Nanobody design against a PqqD family protein

The target is a PqqD family protein from Deinococcus.

Target sequence: MNQKYEVNPDVLVTDLDDELALLDPHTSRMYTLNAVGRAIWQALRVGGKREDQLVQVVTQEFDVAASQAQADIRTLLGDLDREGLVRRV

Starting nanobody (numbered sequentially, not by an antibody scheme): QVQLVESGGGLVQAGGSLRLSCAASRRGGRIIAMAWFRQAPGKEREFVAKINLPFNYPTYGDSVKGRFTISRDNAEYLVYLQMDSLKPEDTAVYYCAAQILGGGVLSPGDEYYWGQGTQVTVSS

In silico complex, binder last:
């Protein structure tokens, strides 16, 4: 799949210790991302990324198998897209 | 678990002001937002104001915009609701509420924990 994702630029972001807090100012809903999700979010903020590119980011930074990272990233991107926090490009 | 204690309710004349306080304490999780709701007799609970603590970002219900101000103590889970230009229709039980984030990779903050409520009565 060649699908790329990028962050929704309207989402407000701040740190919560080793996690990341996100705020959708249109809905007033707030979300957190753990350390792995934070790394994924920060990679997406630099520019559009495919799933396989994000797997590389996660496996380079965290002690996790590539197959597990791929599954987790797929789930997270689906959740972020459903919530409008990222968009497909 | 969150414990919420409201204070500052009472009787006030129309056009007057009142300040509510809410102190929150917790045994786990992180409180990410605190809010005020109100319920008048025979009506459904109505959103009044919310502050997203990590962002210090307030939002207000339409019926109170420009008259009410939510604020927080920087060092505590302590929030205030300053109510100005009070009207008889503001008469209600005011509930403090807190949102705690759950676990997981992406955790929305949708669940509220509720205080016992404090009565505000605005006489005409």
């Amino acid at each position: 799949m060649n699908q790329k994702y990028e962050v929704n630029p309207d989402v407000l972001v701040t740190d919560l210790d080793d996690e990341l807090a996100l705020l959708d100012p249109h809905t007033s809903r707030m979300y957190t991302l753990n350390a792995v999700g934070r790394a994924i979010w920060q990679a997406l903020r630099v520019g559009g990324k495919r799933e396989d590119q994000l797997v590389q980011v996660v496996t380079q930074e965290f002690d996790v198998a590539a197959s597990q990272a791929q599954a987790d990233i797929r789930t997270l991107l689906g959740d972020l897209d459903r919530e409008g926090l990222v968009r497909r490009v | 678990q969150v414990q919420l204690v409201e204070s500052g309710g009472g009787l006030v004349q129309a056009g007057g002001s009142l300040r509510l306080s809410c102190a929150a304490s917790r045994r786990g999780g992180r409180i990410i937002a605190m809010a005020w709701f109100r319920q008048a007799p025979g009506k459904e609970r109505e959103f009044v104001a919310k502050i997203n603590l990590p962002f210090n970002y307030p939002t207000y219900g339409d019926s109170v915009k420009g008259r009410f101000t939510i604020s927080r103590d920087n060092a505590e889970y302590l929030v205030y609701l300053q109510m100005d230009s009070l009207k008889p229709e503001d008469t209600a039980v005011y509930y403090c509420a807190a949102q705690i984030l759950g676990g997981g990779v992406l955790s929305p903050g949708d669940e509220y924990y509720w205080g016992q409520g404090t009565q505000v009565t605005v006489s005409s």

All structures and effects on binding described here are computed, not measured.

Round 1 makes the replacement G104W in the nanobody's CDR3, and the model finds the variant less likely to bind. Gly104 only grazes target Asn34, and with tryptophan there is no reliable placement of the binder. The large ring may be hard to fit into this loop. The starting design remains the parent, the best design so far.

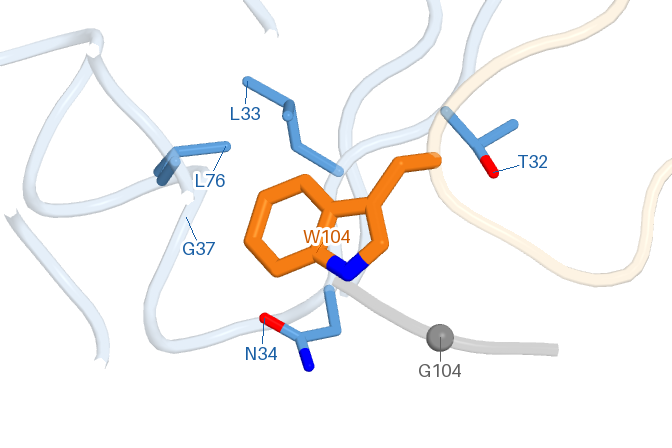
G104W overlaid on the parent's pose, with the old side chain gray, the new one orange, and target residues including Asn34 and Leu76 blue. Dashes in these pictures mark polar contacts in a single prediction; only those that persist from model to model count as bonds in the text.

Round 2 tries V105L, which makes binding more likely by the model. Val105 rests against target Asn34 and Leu76. Leucine keeps the backbone hydrogen bond to Asn34 but reaches Val36 and Asp72 in the target's helices, while binder Gly103 and Gly104 gain backbone hydrogen bonds to Asn34. The longer side chain probably seats the loop better. This variant becomes the parent.

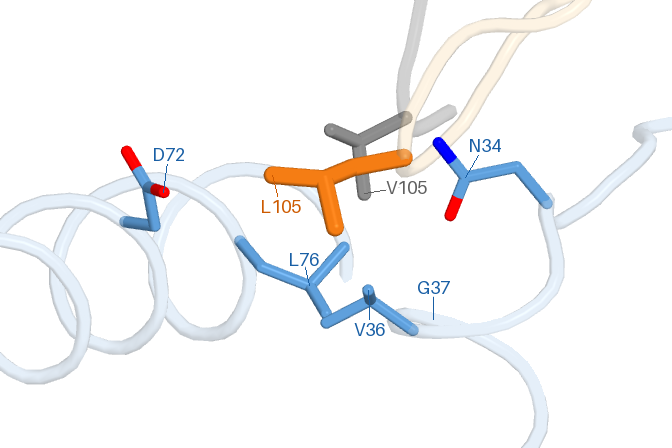
V105L among target Asn34, Val36, Asp72 and Leu76.

Round 3 introduces G102Q, and predicted binding becomes less likely. Gly102 has only a glancing contact with target Thr32, and the glutamine variant cannot be placed with confidence. The loop may need glycine's flexibility here, and the parent keeps it.

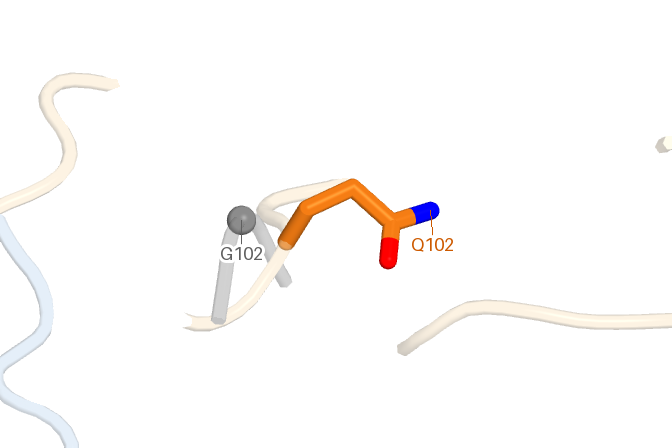
G102Q, with no target residue near enough to show.

In round 4, G109I gives a design the model rates more likely to bind. Gly109 offers only a backbone hydrogen bond to target Met30. Isoleucine preserves it and lies against Met30, Tyr31 and Thr32, plausibly burying more of this target strand. Ile109 is carried forward.

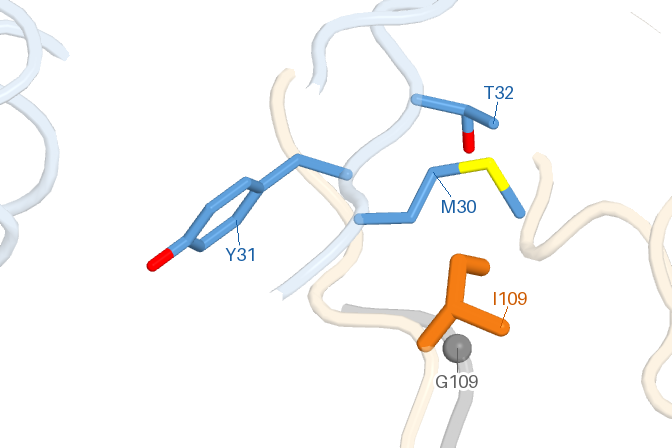
G109I beside target Met30, Tyr31 and Thr32.

Round 5 combines N56G, L105V and I109G, and the result is far less likely to bind by the model. No dependable complex emerges. Binder Asn56 has no steady target contact, while the other replacements undo both earlier gains, a likely part of the loss. The parent stands.

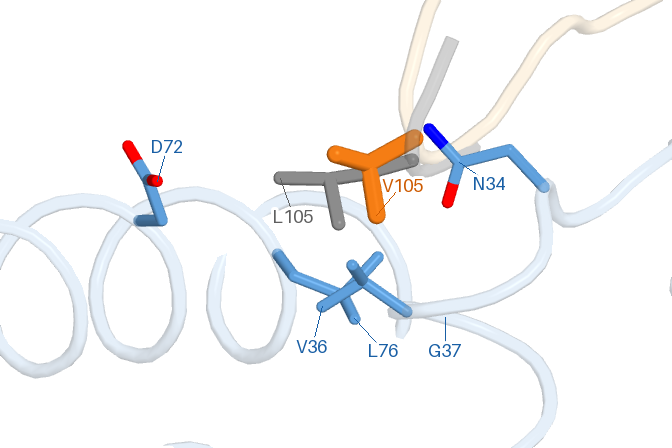
L105V near target Val36, Asp72 and Leu76.

Round 6 pairs G104L with L105V, and the modelled chance of binding drops sharply. In the parent, both positions form backbone hydrogen bonds with target Asn34. The variant's placement is uncertain, and this round cannot divide the loss between the replacements. The pair is dropped.

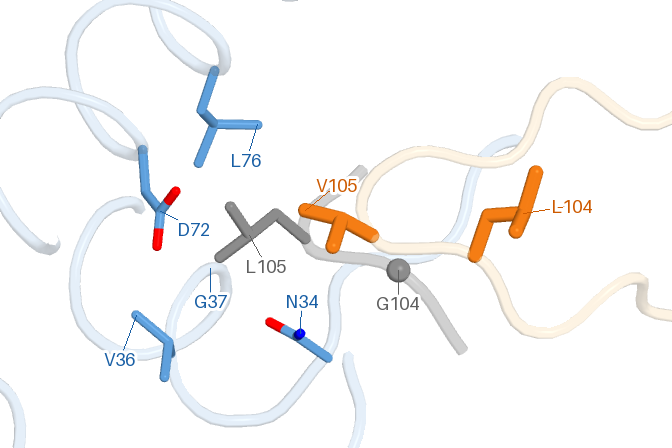
G104L and L105V around target Asn34, Val36 and Leu76.

Round 7 brings I32V, S107R and D110G, leaving the design much less likely to bind in the model. Binder Ile32 touches target Met30, Ser107 bonds to the target backbone at Thr32, and Asp110 forms a salt bridge with target Arg29. The variant has no trustworthy pose. Removing an acid and adding a positive charge may be unfavorable near Arg29. The parent is unchanged.

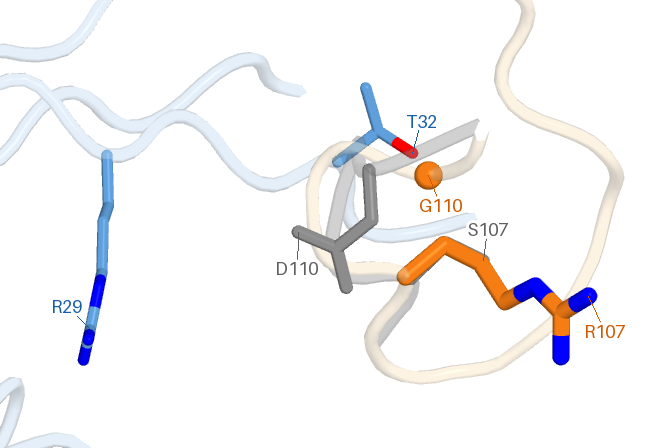
S107R and D110G with target Arg29 and Thr32.

With P54Y, G102N and L105M in round 8, the model judges binding far less likely. In the parent, Pro54 nestles against target Leu16, Ala21 and Met30, and Leu105 meets the target helices. The variant finds no convincing arrangement. Replacing a compact proline and a flexible glycine could distort both CDR2 and CDR3, but no single cause is isolated. None is kept.

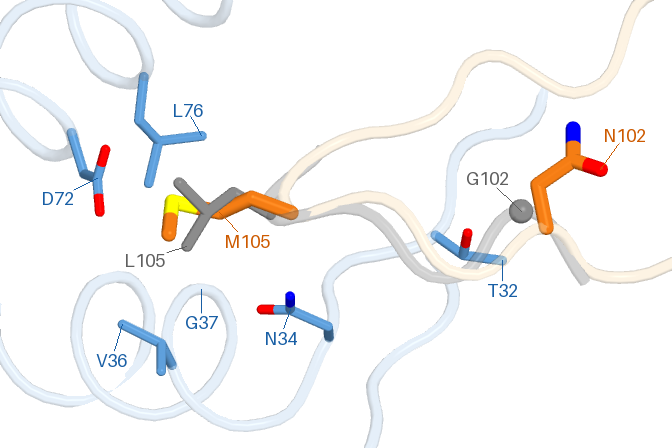
G102N and L105M with target Thr32, Val36 and Asp72.

Round 9 tests A33T in CDR1, and the variant is predicted less likely to bind. Either residue just brushes target Met30. Elsewhere, binder Lys50 gains a hydrogen bond to the backbone of target Ser28, while binder Ile109 loses contact with target Thr32. These mixed shifts do not clearly explain the result. Ala33 stays.

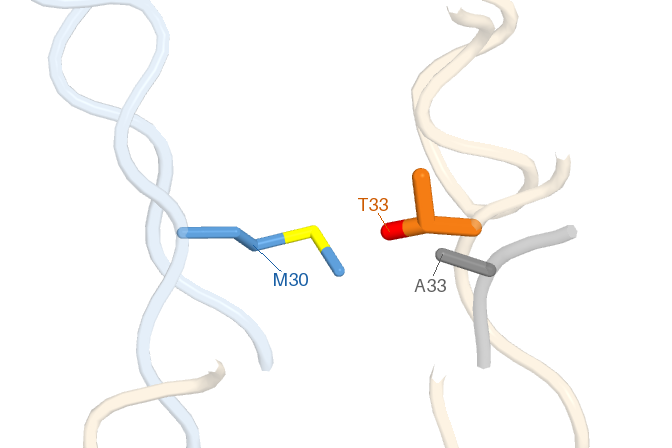
A33T next to target Met30.

Round 10 makes L105V alone, and binding is far less likely by the model. Without leucine's reach to target Val36 and Asp72, this parent loses its well-defined pose, although the starting design had one with valine. This replacement could therefore account for the losses in rounds 5 and 6, whatever its companions did. Leu105 is retained.

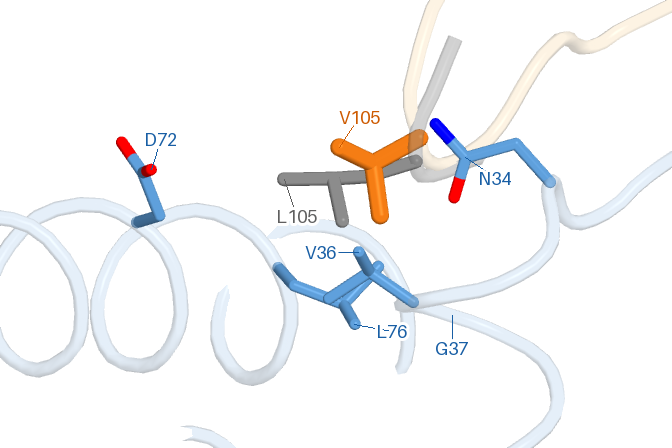
L105V facing target Asn34, Val36 and Asp72.

Round 11 applies N52L and S107G, and the design is about as likely to bind as the parent, by the model. Leu52 touches target Met30 as asparagine did, and Gly107 keeps the backbone bond to target Thr32, which needs no side chain. Binder Tyr57 and Leu101 gain contacts with target Ser28 and Leu16 respectively, perhaps offsetting binder Ile109's lost bond to target Met30 and contact with Tyr31. The parent stays.

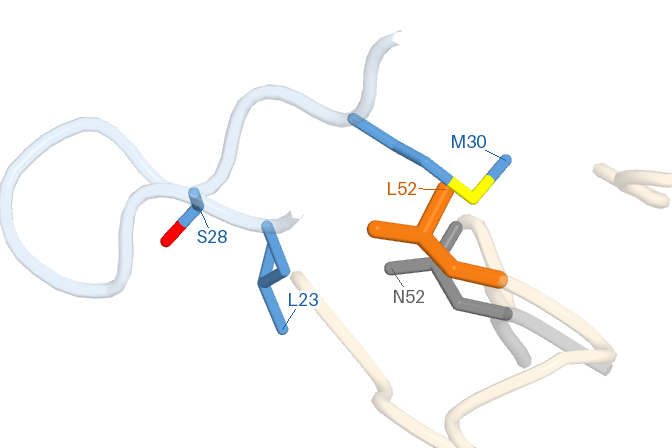
N52L near target Leu23, Ser28 and Met30.

Round 12 makes F55Y in CDR2, and the model rates binding far less likely. Phe55 sits in a largely nonpolar patch formed by target Leu12, Val13, Thr14, Ala21, Leu22, Leu23 and Met30. Tyrosine adds only a hydroxyl, yet no reliable complex remains. The patch probably lacks room or a hydrogen-bonding partner for that group. Phe55 is kept.

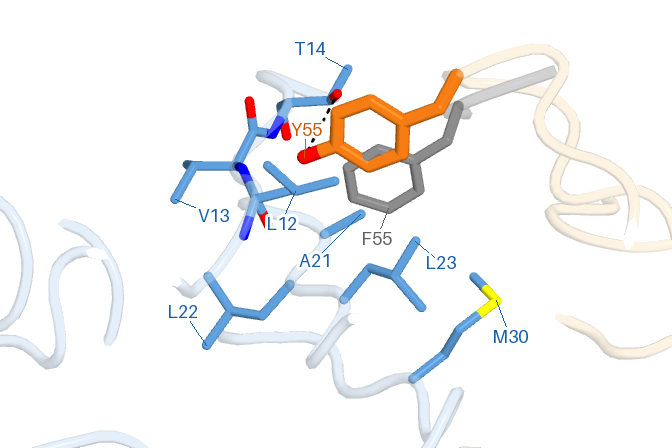
F55Y amid target Leu12, Ala21, Leu23 and Met30.

Round 13 joins G104Y to S107T, making predicted binding much less likely. The parent's backbone at these positions bonds to target Asn34 and Thr32, whereas the variant cannot be positioned reliably. Together with round 1, this casts suspicion on an aromatic ring at binder position 104. The parent continues.

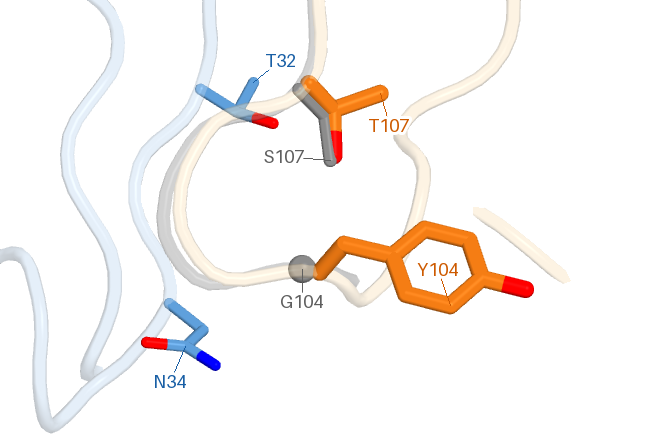
G104Y and S107T beside target Thr32 and Asn34.

Round 14 joins L101S to S107T, making predicted binding more likely. Ser101 touches target Thr32 as leucine did, and Thr107 keeps serine's backbone bond to that residue, so the contacts do not explain the gain. Since Thr107 is acceptable here, tyrosine looks the likelier problem in round 13. Both replacements enter the parent.

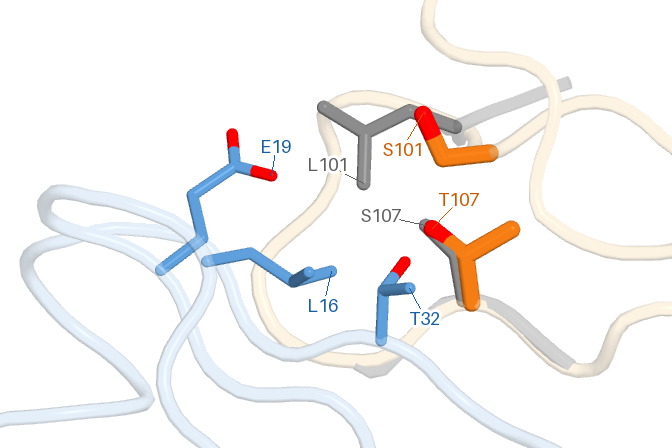
L101S and S107T with target Leu16, Glu19 and Thr32.

In round 15, I32V, G104L and T107Q yield a design more likely to bind by the model. Val32 still touches target Met30, and Leu104 and Gln107 keep the backbone pairing with target Asn34 and Thr32, though an additional bond from position 104 to Asn34 disappears. Binder Ser101 gains a hydrogen bond to target Thr32, and binder Leu105 and Leu106 both reach target Leu76. This suggests a snugger CDR3, with the credit belonging to the set. It becomes the parent.

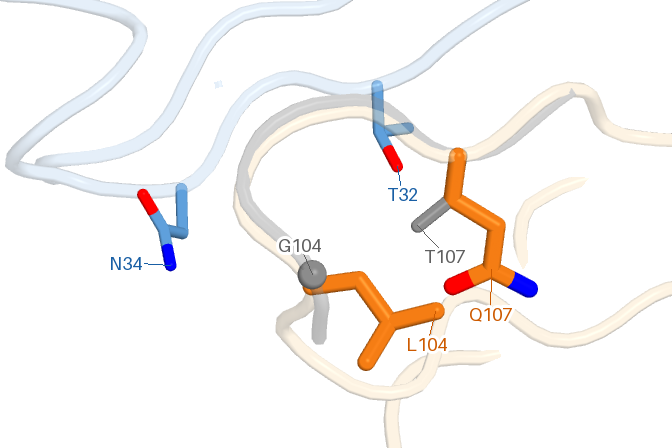
G104L and T107Q alongside target Thr32 and Asn34.

Round 16 tries L104G and Q107R, and the computed likelihood of binding falls steeply. Both backbone bonds survive, but binder Ser101 loses its hold on target Thr32 and binder Pro54 leaves target Ala21, despite new contacts elsewhere in CDR2. Earlier parents tolerated Gly104, so arginine is the stronger suspect, though it is never tested alone. Neither replacement is kept.

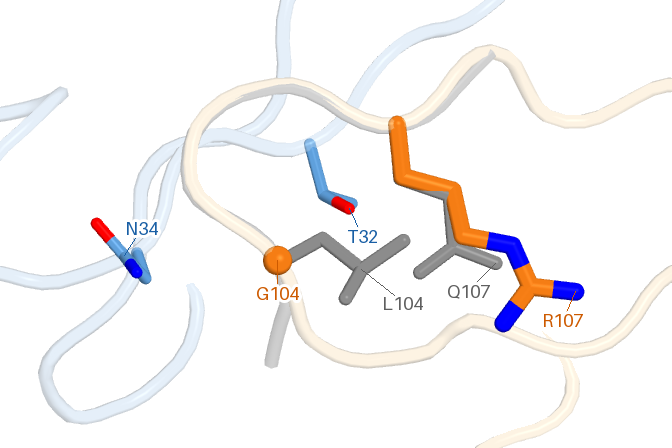
L104G and Q107R by target Thr32 and Asn34.

Round 17 combines N52S, L105V and Q107S, and the model finds the variant less likely to bind. Ser52 scarcely reaches target Met30, which asparagine contacted. Val105 touches target Asn34 and Leu76 but gives up Val36 and Asp72, while Ser107 preserves its backbone bond. The shorter side chains seem to cover less of the target. The parent holds.

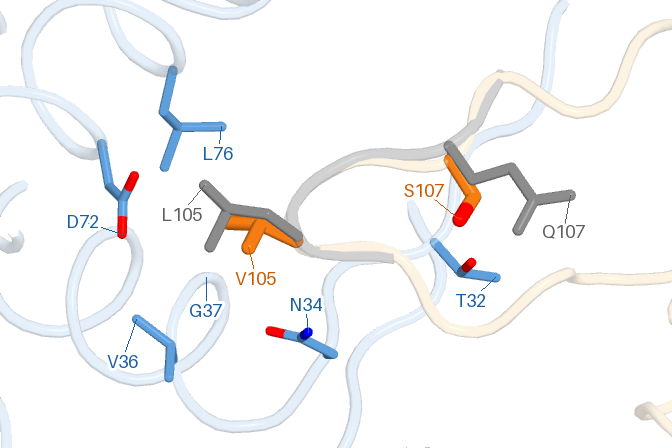
L105V and Q107S with target Thr32, Asn34, Val36 and Leu76.

Round 18 introduces L105H, L106Y and P108D, and binding becomes far less likely in the model. His105 loses the backbone bond to target Asn34 and touches only Leu76. Tyr106 loses target Leu76 and Leu80, and Asp108 trades proline's contact with target Tyr31 for a salt bridge to target Arg29. The new charge pair apparently cannot repay the lost nonpolar contacts and backbone pairing. The parent is retained.

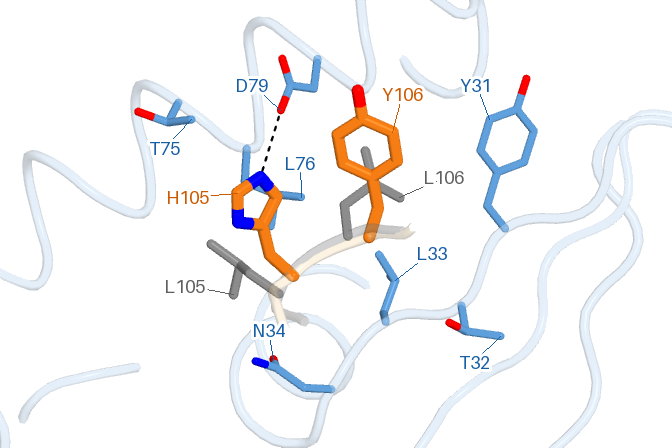
L105H and L106Y among target Tyr31, Leu33, Leu76 and Asp79.

The best design comes from round 15. Relative to the start it carries I32V, L101S, G104L, V105L, S107Q and G109I. The model places it confidently and finds it far more likely to bind than the starting nanobody.

Final sequence: QVQLVESGGGLVQAGGSLRLSCAASRRGGRIVAMAWFRQAPGKEREFVAKINLPFNYPTYGDSVKGRFTISRDNAEYLVYLQMDSLKPEDTAVYYCAAQISGGLLLQPIDEYYWGQGTQVTVSS

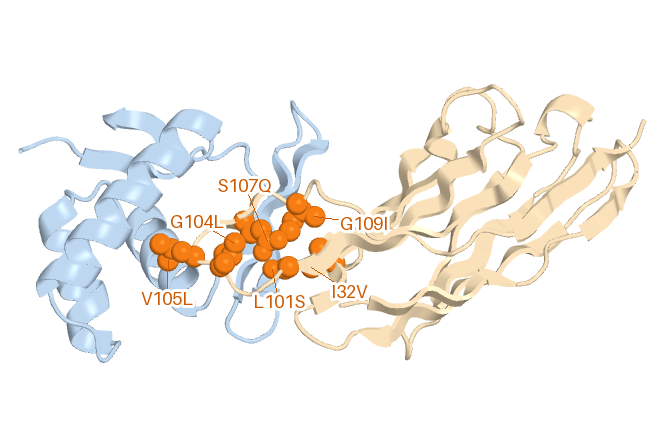
The final complex, with the target pale blue, the binder pale orange and side chains that differ from the start as orange spheres.

For this target, the predictions favor a CDR3 whose backbone pairs with target Met30, Thr32 and Asn34, reinforced by aliphatic side chains. The clearest evidence supports binder Leu105 against the target helices and binder Ile109 along the target strand. Binder Leu106 and Pro108 add nonpolar contact around target Tyr31, and binder Asp110 pairs with target Arg29, though these were changed only in combinations. In CDR2, the model favors Phe55 on the target's nonpolar patch, with Pro54 beside it.

Binder position 107 works through its backbone and accepts several uncharged residues, position 104 accepts glycine or leucine, and serine suffices at 101. The predictions argue against tyrosine at 55, valine at 105, threonine at 33, aromatic rings at 104, replacing Gly102 and, less certainly, arginine at 107.